# Side-chain substitutions in a nanobody designed against a DUF736 protein

The target was a DUF736 domain-containing protein from *Maritalea myrionectae*.

Target sequence: MTNEPNIIRFESAEIIGSKGEGRLATLTFDELIFAEPVNSDNEKAPTHQLFANSPRGARVQIGAIWQRENQKGEPYLSITIPQLHFRANLGKAAGQDEQEVQAIIPWNS

Starting nanobody, numbered sequentially rather than by an antibody scheme: QVQLQESGGGLVQPGGSLRLSCAASGSTIRRASLGWYRQPPGKQREWVATISFKGRTNYADSVKGRFAISRDNAKNTVYLQMNDLKPEDTAVYYCNAAVLNRESWGQGTQVTVSS

In silico complex, binder last:
């Protein structure tokens, strides 16, 4: 369900390598977003490119999803959308055990 | 989904060395956190060593200085070099690969340290 705000659903529980669709809702931006997996052997490349549709339906690359590592060495995924100055982590959605359903958790929330 | 197969176990005398290998198939390990666990006879499975996707290593206190985990992403393989082996290292050793919260486990390889 792409109608739930600040949720992105991937086609597979193996999120890296899988397409995703979701909705990012902020005070100034409320649009469907699309994650396309990046086909790269470089682990420093983004895992996905992020897209949204312009008002007239053009597909616009708005940012990326990245695999990061916390201070304990544990991997996580993050989103950057530079034009919005937006950064977030992906995490387990409240009330969901499905790995393909990820909450968009802003860094400064 | 990554599939894991361990090899290199066997019988070794105390003070000896073994090198375990864990070959991955089905998916690349480049973005995975990799680990070794062991289950001694009659005991619960315990953590041994981890290597992150960026190469950061961590070890259980009982094996520090004796064991070394490494990875070869091009060969899709993770290794455990075990030196100065002791009878208490006797266990079935399992390879683990995790991408985010999804884990895969190998079937295990027996290591027996006995005089």
């Amino acid at each position: 369900m792409t109608n739930e705000p600040n949720i992105i659903r991937f086609e597979s529980a193996e999120i890296i390598g899988s397409k995703g669709e979701g909705r990012l809702a902020t005070l100034t931006f409320d649009e469907l977003i699309f994650a396309e997996p990046v086909n790269s052997d470089n682990e420093k490349a983004p895992t996905h490119q992020l897209f949204a549709n312009s008002p007239r339906g053009a597909r616009v690359q708005i940012g990326a999803i990245w695999q990061r590592e916390n201070q304990k060495g544990e991997p996580y995924l993050s989103i950057t959308i530079p034009q919005l100055h937006f950064r977030a982590n992906l995490g387990k959605a409240a009330g969901q055990d499905e790995q393909e359903v990820q909450a968009i958790i802003p860094w400064n929330s | 989904q990554v599939q894991l197969q361990e090899s290199g176990g066997g019988l070794v005398q105390p003070g000896g060395s073994l090198r375990l290998s864990c070959a991955a198939s089905g998916s690349t390990i480049r973005r995975a956190s990799l680990g070794w666990y062991r289950q001694p006879p009659g005991k619960q499975r315990e953590w041994v060593a981890t290597i992150s996707f960026k190469g950061r290593t961590n070890y259980a206190d009982s094996v520090k200085g004796r064991f070394a985990i490494s990875r070869d992403n091009a060969k899709n393989t993770v290794y455990l070099q075990m030196n100065d082996l002791k009878p208490e290292d006797t266990a079935v050793y399992y390879c683990n690969a995790a991408v985010l919260n999804r884990e895969s486990w190998g079937q295990g390889t027996q290591v027996t340290v006995s005089s």

All structures and binding effects below are computed estimates that would have to be confirmed by experiment.

## CDR3 and the target's A13–E14 loop

Compared with the starting design, the N101R/R102L mutant was predicted to bind more tightly. In the binder's CDR3, R102 had rested against target A13, whereas L102 lay against E14. Position 101 only grazed target Q99 with either side chain, and binder L100 lost contact with target Y76. These small shifts did not explain the gain or show which substitution produced it. Both were carried forward.

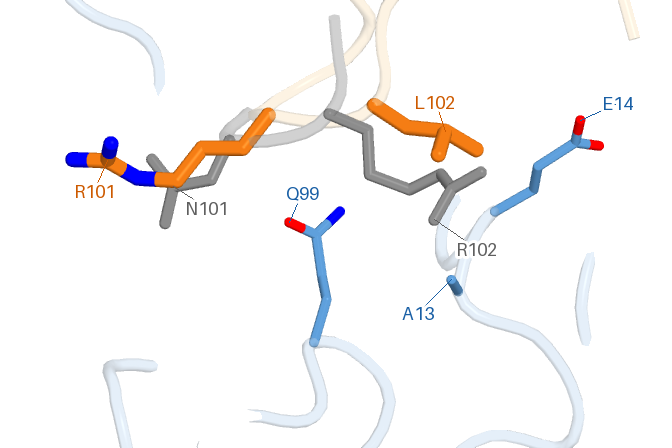
R102L and N101R near target A13, E14 and Q99, with old side chains in gray, new ones in orange and target residues in blue. Here and below, any dashes link polar atoms that lie close in one sampled model; only those that persist from model to model count as bonds in the text.

## CDR1, CDR2 and the acidic residues opposite them

Had R30K/S52K/F53L been adopted, the target would have been held far more weakly, according to the prediction. In the best design so far, binder R30 hydrogen-bonded to the backbone of target D41, S52 hydrogen-bonded to E69, and the F53 ring lay across Q67, R68, E69 and P75. The mutant could not be placed reliably on the target. Exchanging a small hydroxyl and a broad ring together may have spoiled the fit around target E69.

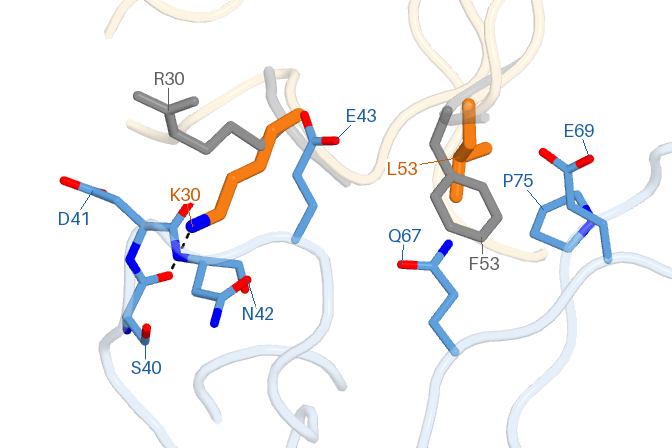
R30K and F53L, shown with target D41, E43, Q67, E69 and P75.

The S33T/F53L/R56Q mutant was predicted to engage the target less strongly than the best design so far. Binder R56 had formed a salt bridge with target E69, hydrogen-bonded to the Q71 backbone and leaned on K72 and G73. The shorter, neutral glutamine merely brushed this turn. L53 kept Q67 and P75 and bonded to E69 through the backbone, but no longer covered R68, while T33 stayed as marginal as the serine. Binder R31 also lost target E43. The missing salt bridge was a plausible cause, though it was not isolated.

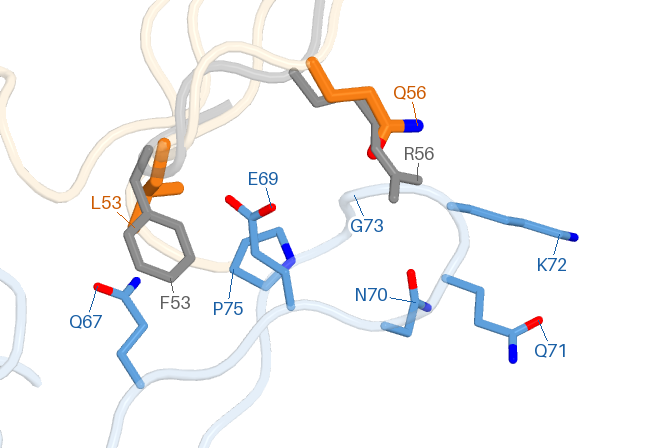
F53L and R56Q beside target Q67, E69, Q71, K72, G73 and P75.

The F53S/R56E/R101H mutant probably bound much worse, the calculation indicated, and it yielded no trustworthy complex. Serine removed the ring from binder position 53, and glutamate put a negative charge where R56 had paired with target E69. Lost surface and charge repulsion were likelier explanations than the change at position 101, which had only skimmed target Q99.

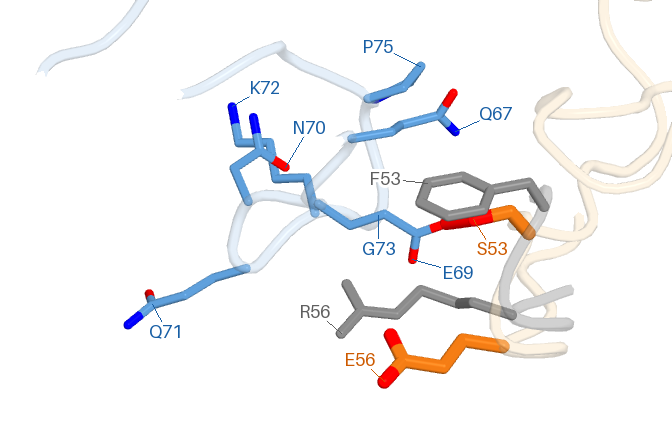
F53S and R56E with the target segment containing Q67, E69, Q71 and P75.

Modelling suggested that R31I/R56Y/R101Q greatly loosened binding relative to the best design so far. Binder R31 had stretched along target I16, E43, T47 and Q67, hydrogen-bonding to the backbones of E43, A45 and P46. Isoleucine has neither that reach nor a side-chain donor, and tyrosine at position 56 could not replace the salt bridge to target E69. No dependable binding arrangement emerged, so these explanations rested on the old contacts alone.

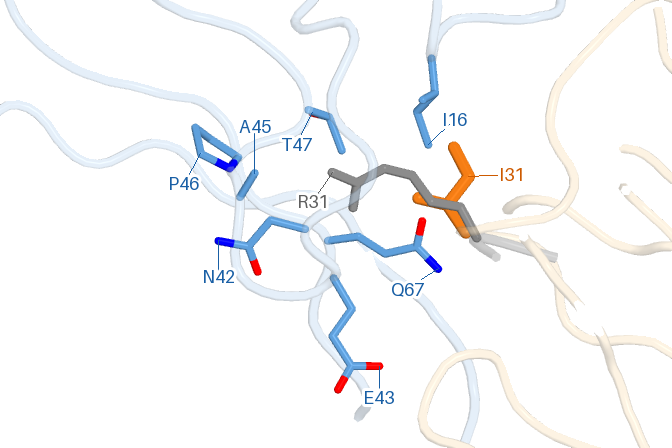
R31I among target I16, E43, A45, P46, T47 and Q67.

## Hydrophobic and polar contacts across the three loops

On a first computed assessment, K54I/L100G/L102Y seemed to hurt binding severely. Binder L100 had sat against target I15, P75 and L77, a hydrophobic patch that glycine left largely uncovered. Binder F53 lost P75 as well. I54 kept the contact with target E69 and added K44, and Y102 met E14 as the leucine had. Small gains elsewhere, including a hydrogen bond from binder R56 to the target N70 backbone, did not compensate. The vacated patch was the most probable cause.

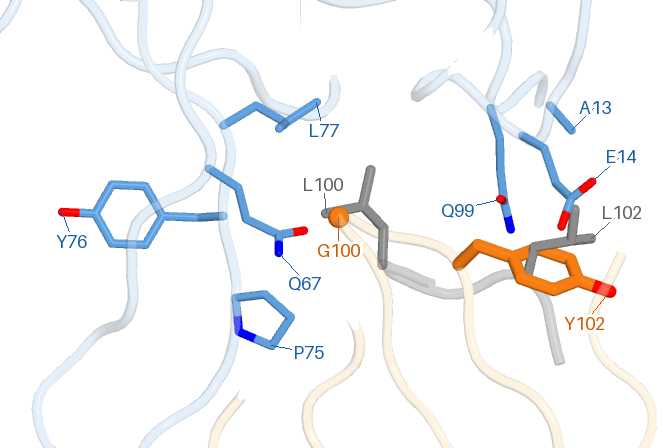
L100G and L102Y near target E14, P75, Y76 and L77.

Against the best design so far, the R31T/R56D/L102T mutant was predicted to bind far more weakly, and its position on the target was uncertain. Threonine was probably too short to reach the target backbone that binder R31 had bonded to, and D56 would have brought like charge toward target E69. T102 also offered less nonpolar surface to target E14. Any of these could have contributed.

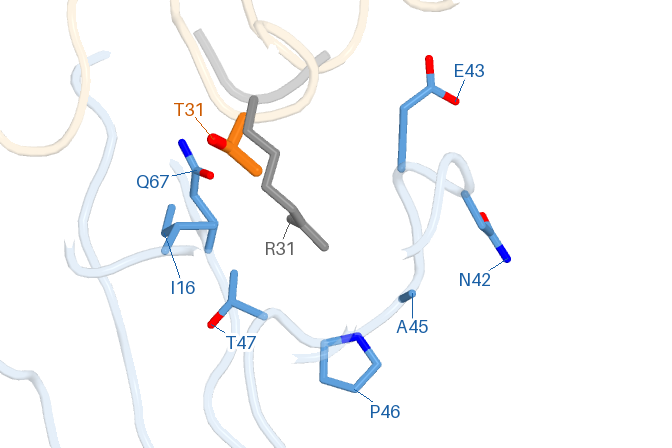
R31T, drawn with target I16, E43, T47 and Q67.

With R30H/S52K/K54H in place, the target was expected to be held more weakly. Binder H30 moved its hydrogen bond from the backbone of target D41 to that of S40, while touching D41 and E43. H54 added a hydrogen bond to target E69, but K52 gave up the serine's bond to E69 for one to the G73 backbone. Binder F53 lost target R68 and P75, and R56 lost its bond to Q71. The long lysine may have disturbed its CDR2 neighbours; it made no salt bridge despite the nearby glutamate.

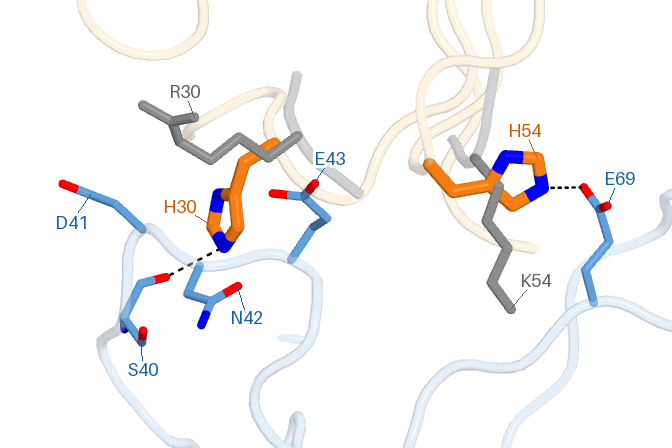
R30H and K54H with target S40, D41, E43 and E69.

In the prediction, the R30E/S52L/R101A mutant engaged the target far less strongly than the best design so far, and no credible complex was obtained. Binder E30 would have faced the acidic target D41, L52 lacked the hydroxyl that had bonded to E69, and A101 removed another positive charge. Together they presumably made a poor match for an acidic surface.

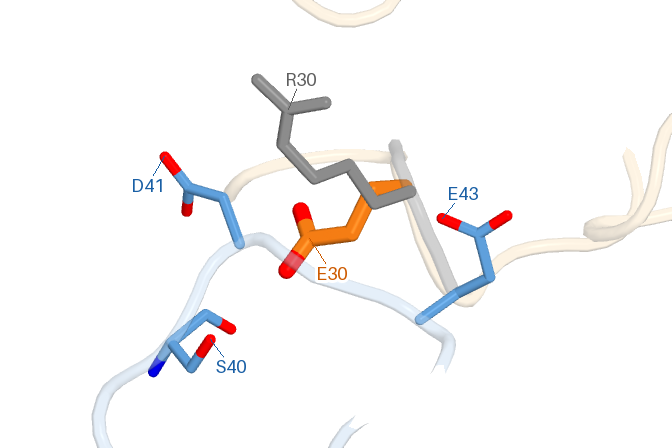
R30E next to target S40, D41 and E43.

## Binder position 100 and the surrounding surface

The conservative R56K/L100I mutant probably bound worse, by the computed comparison. Binder K56 kept the hydrogen bond to the target Q71 backbone but lost the E69 salt bridge and the contacts with K72 and G73. This suggested that arginine's length and broad guanidinium group mattered beyond its charge. I100 exchanged target I15 for Y76 while retaining P75 and L77. New contacts from binder S52 to target G73 and from R101 to K92 did not offset the losses.

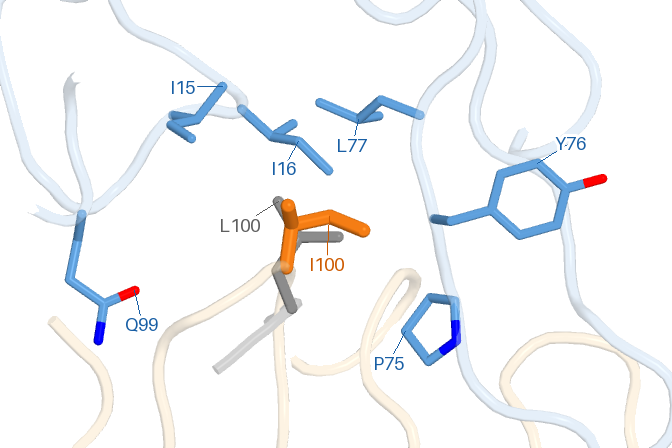
L100I beside target I15, P75, Y76 and L77.

The modelled complex suggested that S33L/V99L/L100F tightened binding greatly relative to the best design so far. Binder F100 spread over target I15, Y76, L77, L90 and Q102, a wider area than leucine had covered. In CDR1, L33 settled against target G73 and E74, where serine had only grazed P75. Binder L99 gave up the valine's contact with target I16, and F53 lost P75, but S27 gained a hydrogen bond to E14. Fuller burial at positions 100 and 33 was the likely benefit, although neither was tested alone. All three substitutions were carried forward.

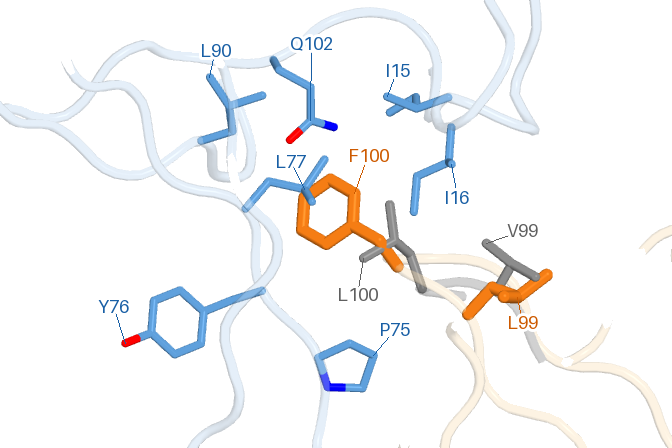
L100F and V99L with target I15, I16, Y76, L77, L90 and Q102.

An initial estimate for F53W/L99D pointed to serious harm to binding. Binder W53 retained target E43, Q67 and E69 and hydrogen-bonded to E69, but lost R68. D99 made a backbone hydrogen bond with target Q99, while binder R31 let go of E43 and A45. The contacts did not account well for so large a decline. One possibility was the cost of placing a carboxylate beside the hydrophobic patch and near the target's acidic groups.

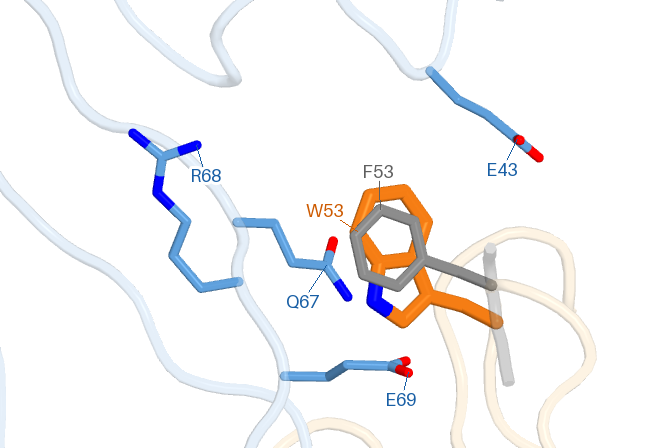
F53W against target E43, Q67, R68 and E69.

## The rim around target E14, K72 and E74

Set against the best design so far, the A32Y/N58K/A98K mutant was predicted to bind more tightly. All three binder positions had made little or no contact. Y32 now hydrogen-bonded to target E14, K58 lay along K72, and K98 formed a salt bridge with E74. Binder L99 also reached target E14 and made a backbone hydrogen bond with Q99. Binder R31 again released E43 and A45, gaining a side-chain bond to Q67, so that shift was evidently tolerable. The gain probably came from adding polar partners at underused positions, and all three substitutions were kept.

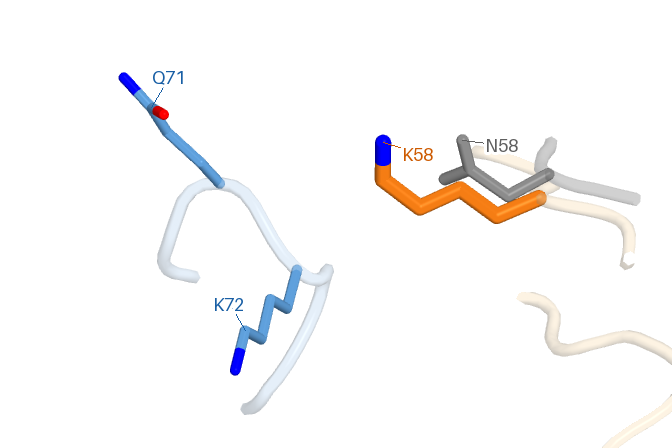
N58K alongside target Q71 and K72.

Had S52T/R101N been accepted, the predicted hold on the target would have been far weaker. Binder T52 kept the hydrogen bond to target E69 and the contact with G73. N101 kept the backbone bond to target Q99 but left K92, even relieving a close approach of like charges. Binder K58 shifted from target K72 to the Q71 backbone. The contacts did not explain the loss, though crowding by the threonine methyl or reduced attraction to the acidic target was conceivable.

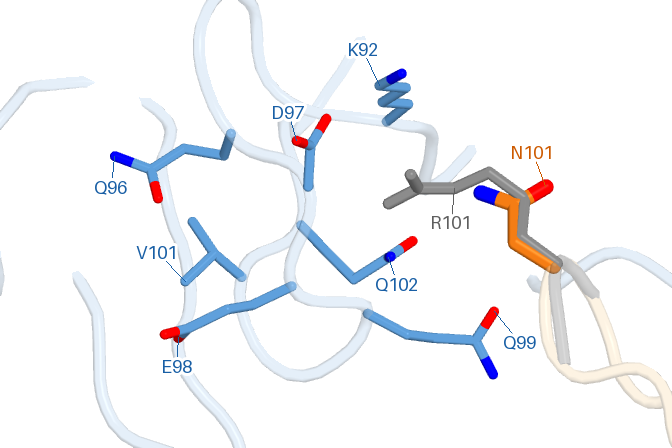
R101N near target K92, D97, E98 and Q99.

The R30S/R56I/F100T mutant was computed to engage the target much less strongly than the best design so far. Binder S30 lost the salt bridge and backbone bond to target D41. I56 lost the E69 salt bridge and the bonds to the N70 and Q71 backbones. F100 had covered target I15, I16, P75, Y76, L77 and Q99, of which threonine retained only L77. Binder R31 gained contacts with target N42, A45 and T47, but these apparently could not make up for losses in all three loops.

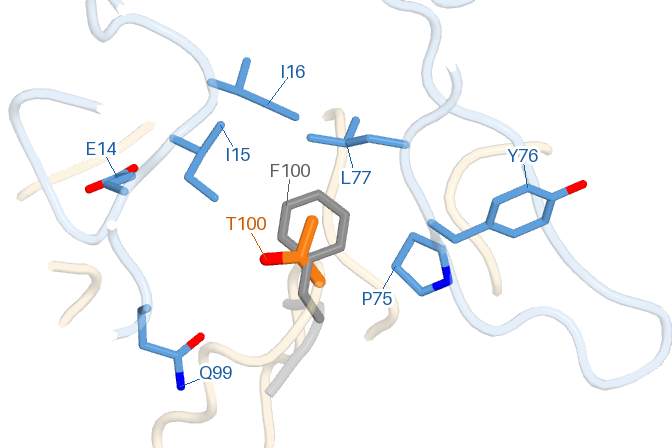
F100T with target I15, I16, P75, Y76, L77 and Q99.

The L33I/K98E/L99K mutant probably bound far worse, as modelled, and it had no reliable placement. Binder E98 reversed the charge that had paired with target E74, making repulsion a reasonable explanation. The branched I33 may also have fitted less well on target G73 and E74, and K99 put a charge where leucine had rested against E14.

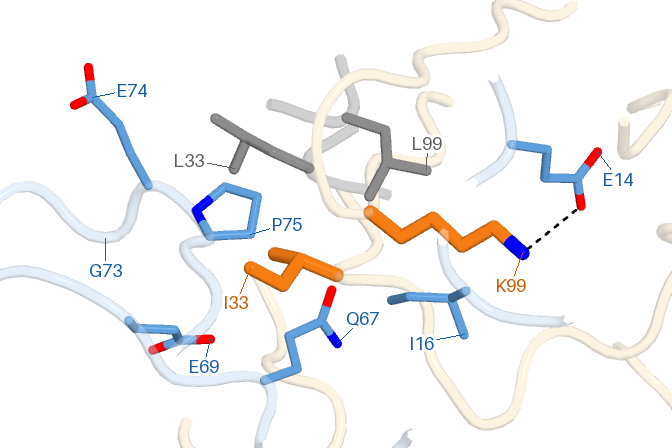
L99K and L33I near target E14, G73, E74 and P75.

## What the target asked of a binder

The best design overall carried A32Y/S33L/N58K/A98K/V99L/L100F/N101R/R102L. It had a confidently modelled interface and was predicted to bind far better than the starting nanobody.

Its sequence was: QVQLQESGGGLVQPGGSLRLSCAASGSTIRRYLLGWYRQPPGKQREWVATISFKGRTKYADSVKGRFAISRDNAKNTVYLQMNDLKPEDTAVYYCNAKLFRLESWGQGTQVTVSS

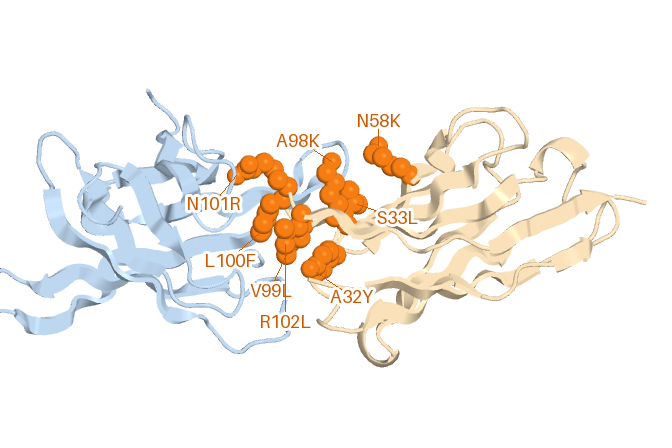
The whole final complex, with the target in pale blue, the binder in pale orange and side chains that differ from the start as orange spheres.

The predictions favored a large hydrophobic side chain, phenylalanine among those tried, at binder position 100, over target I15, I16, P75, Y76 and L77. Around it they favored positive charges facing the target's acids: R30 at D41, R56 at E69 and K98 at E74. Binder R31 and F53 lay along target Q67, and the small S52 hydrogen-bonded to E69. Binder L33 covered target G73 and E74, while Y32 offered a hydroxyl and L99 and L102 nonpolar surface to target E14. Binder K58 and R101 were also in the favored set, although their contacts with target lysines did not show why.

The predictions disfavored acidic residues at binder positions 30, 56, 98 and 99, small residues at 100, anything tried that was larger than serine at 52, and every tested replacement of R30, R31, F53 or R56, including lysine at 30 and 56. Because substitutions were always tested in combination, each of these single-position preferences remained an inference.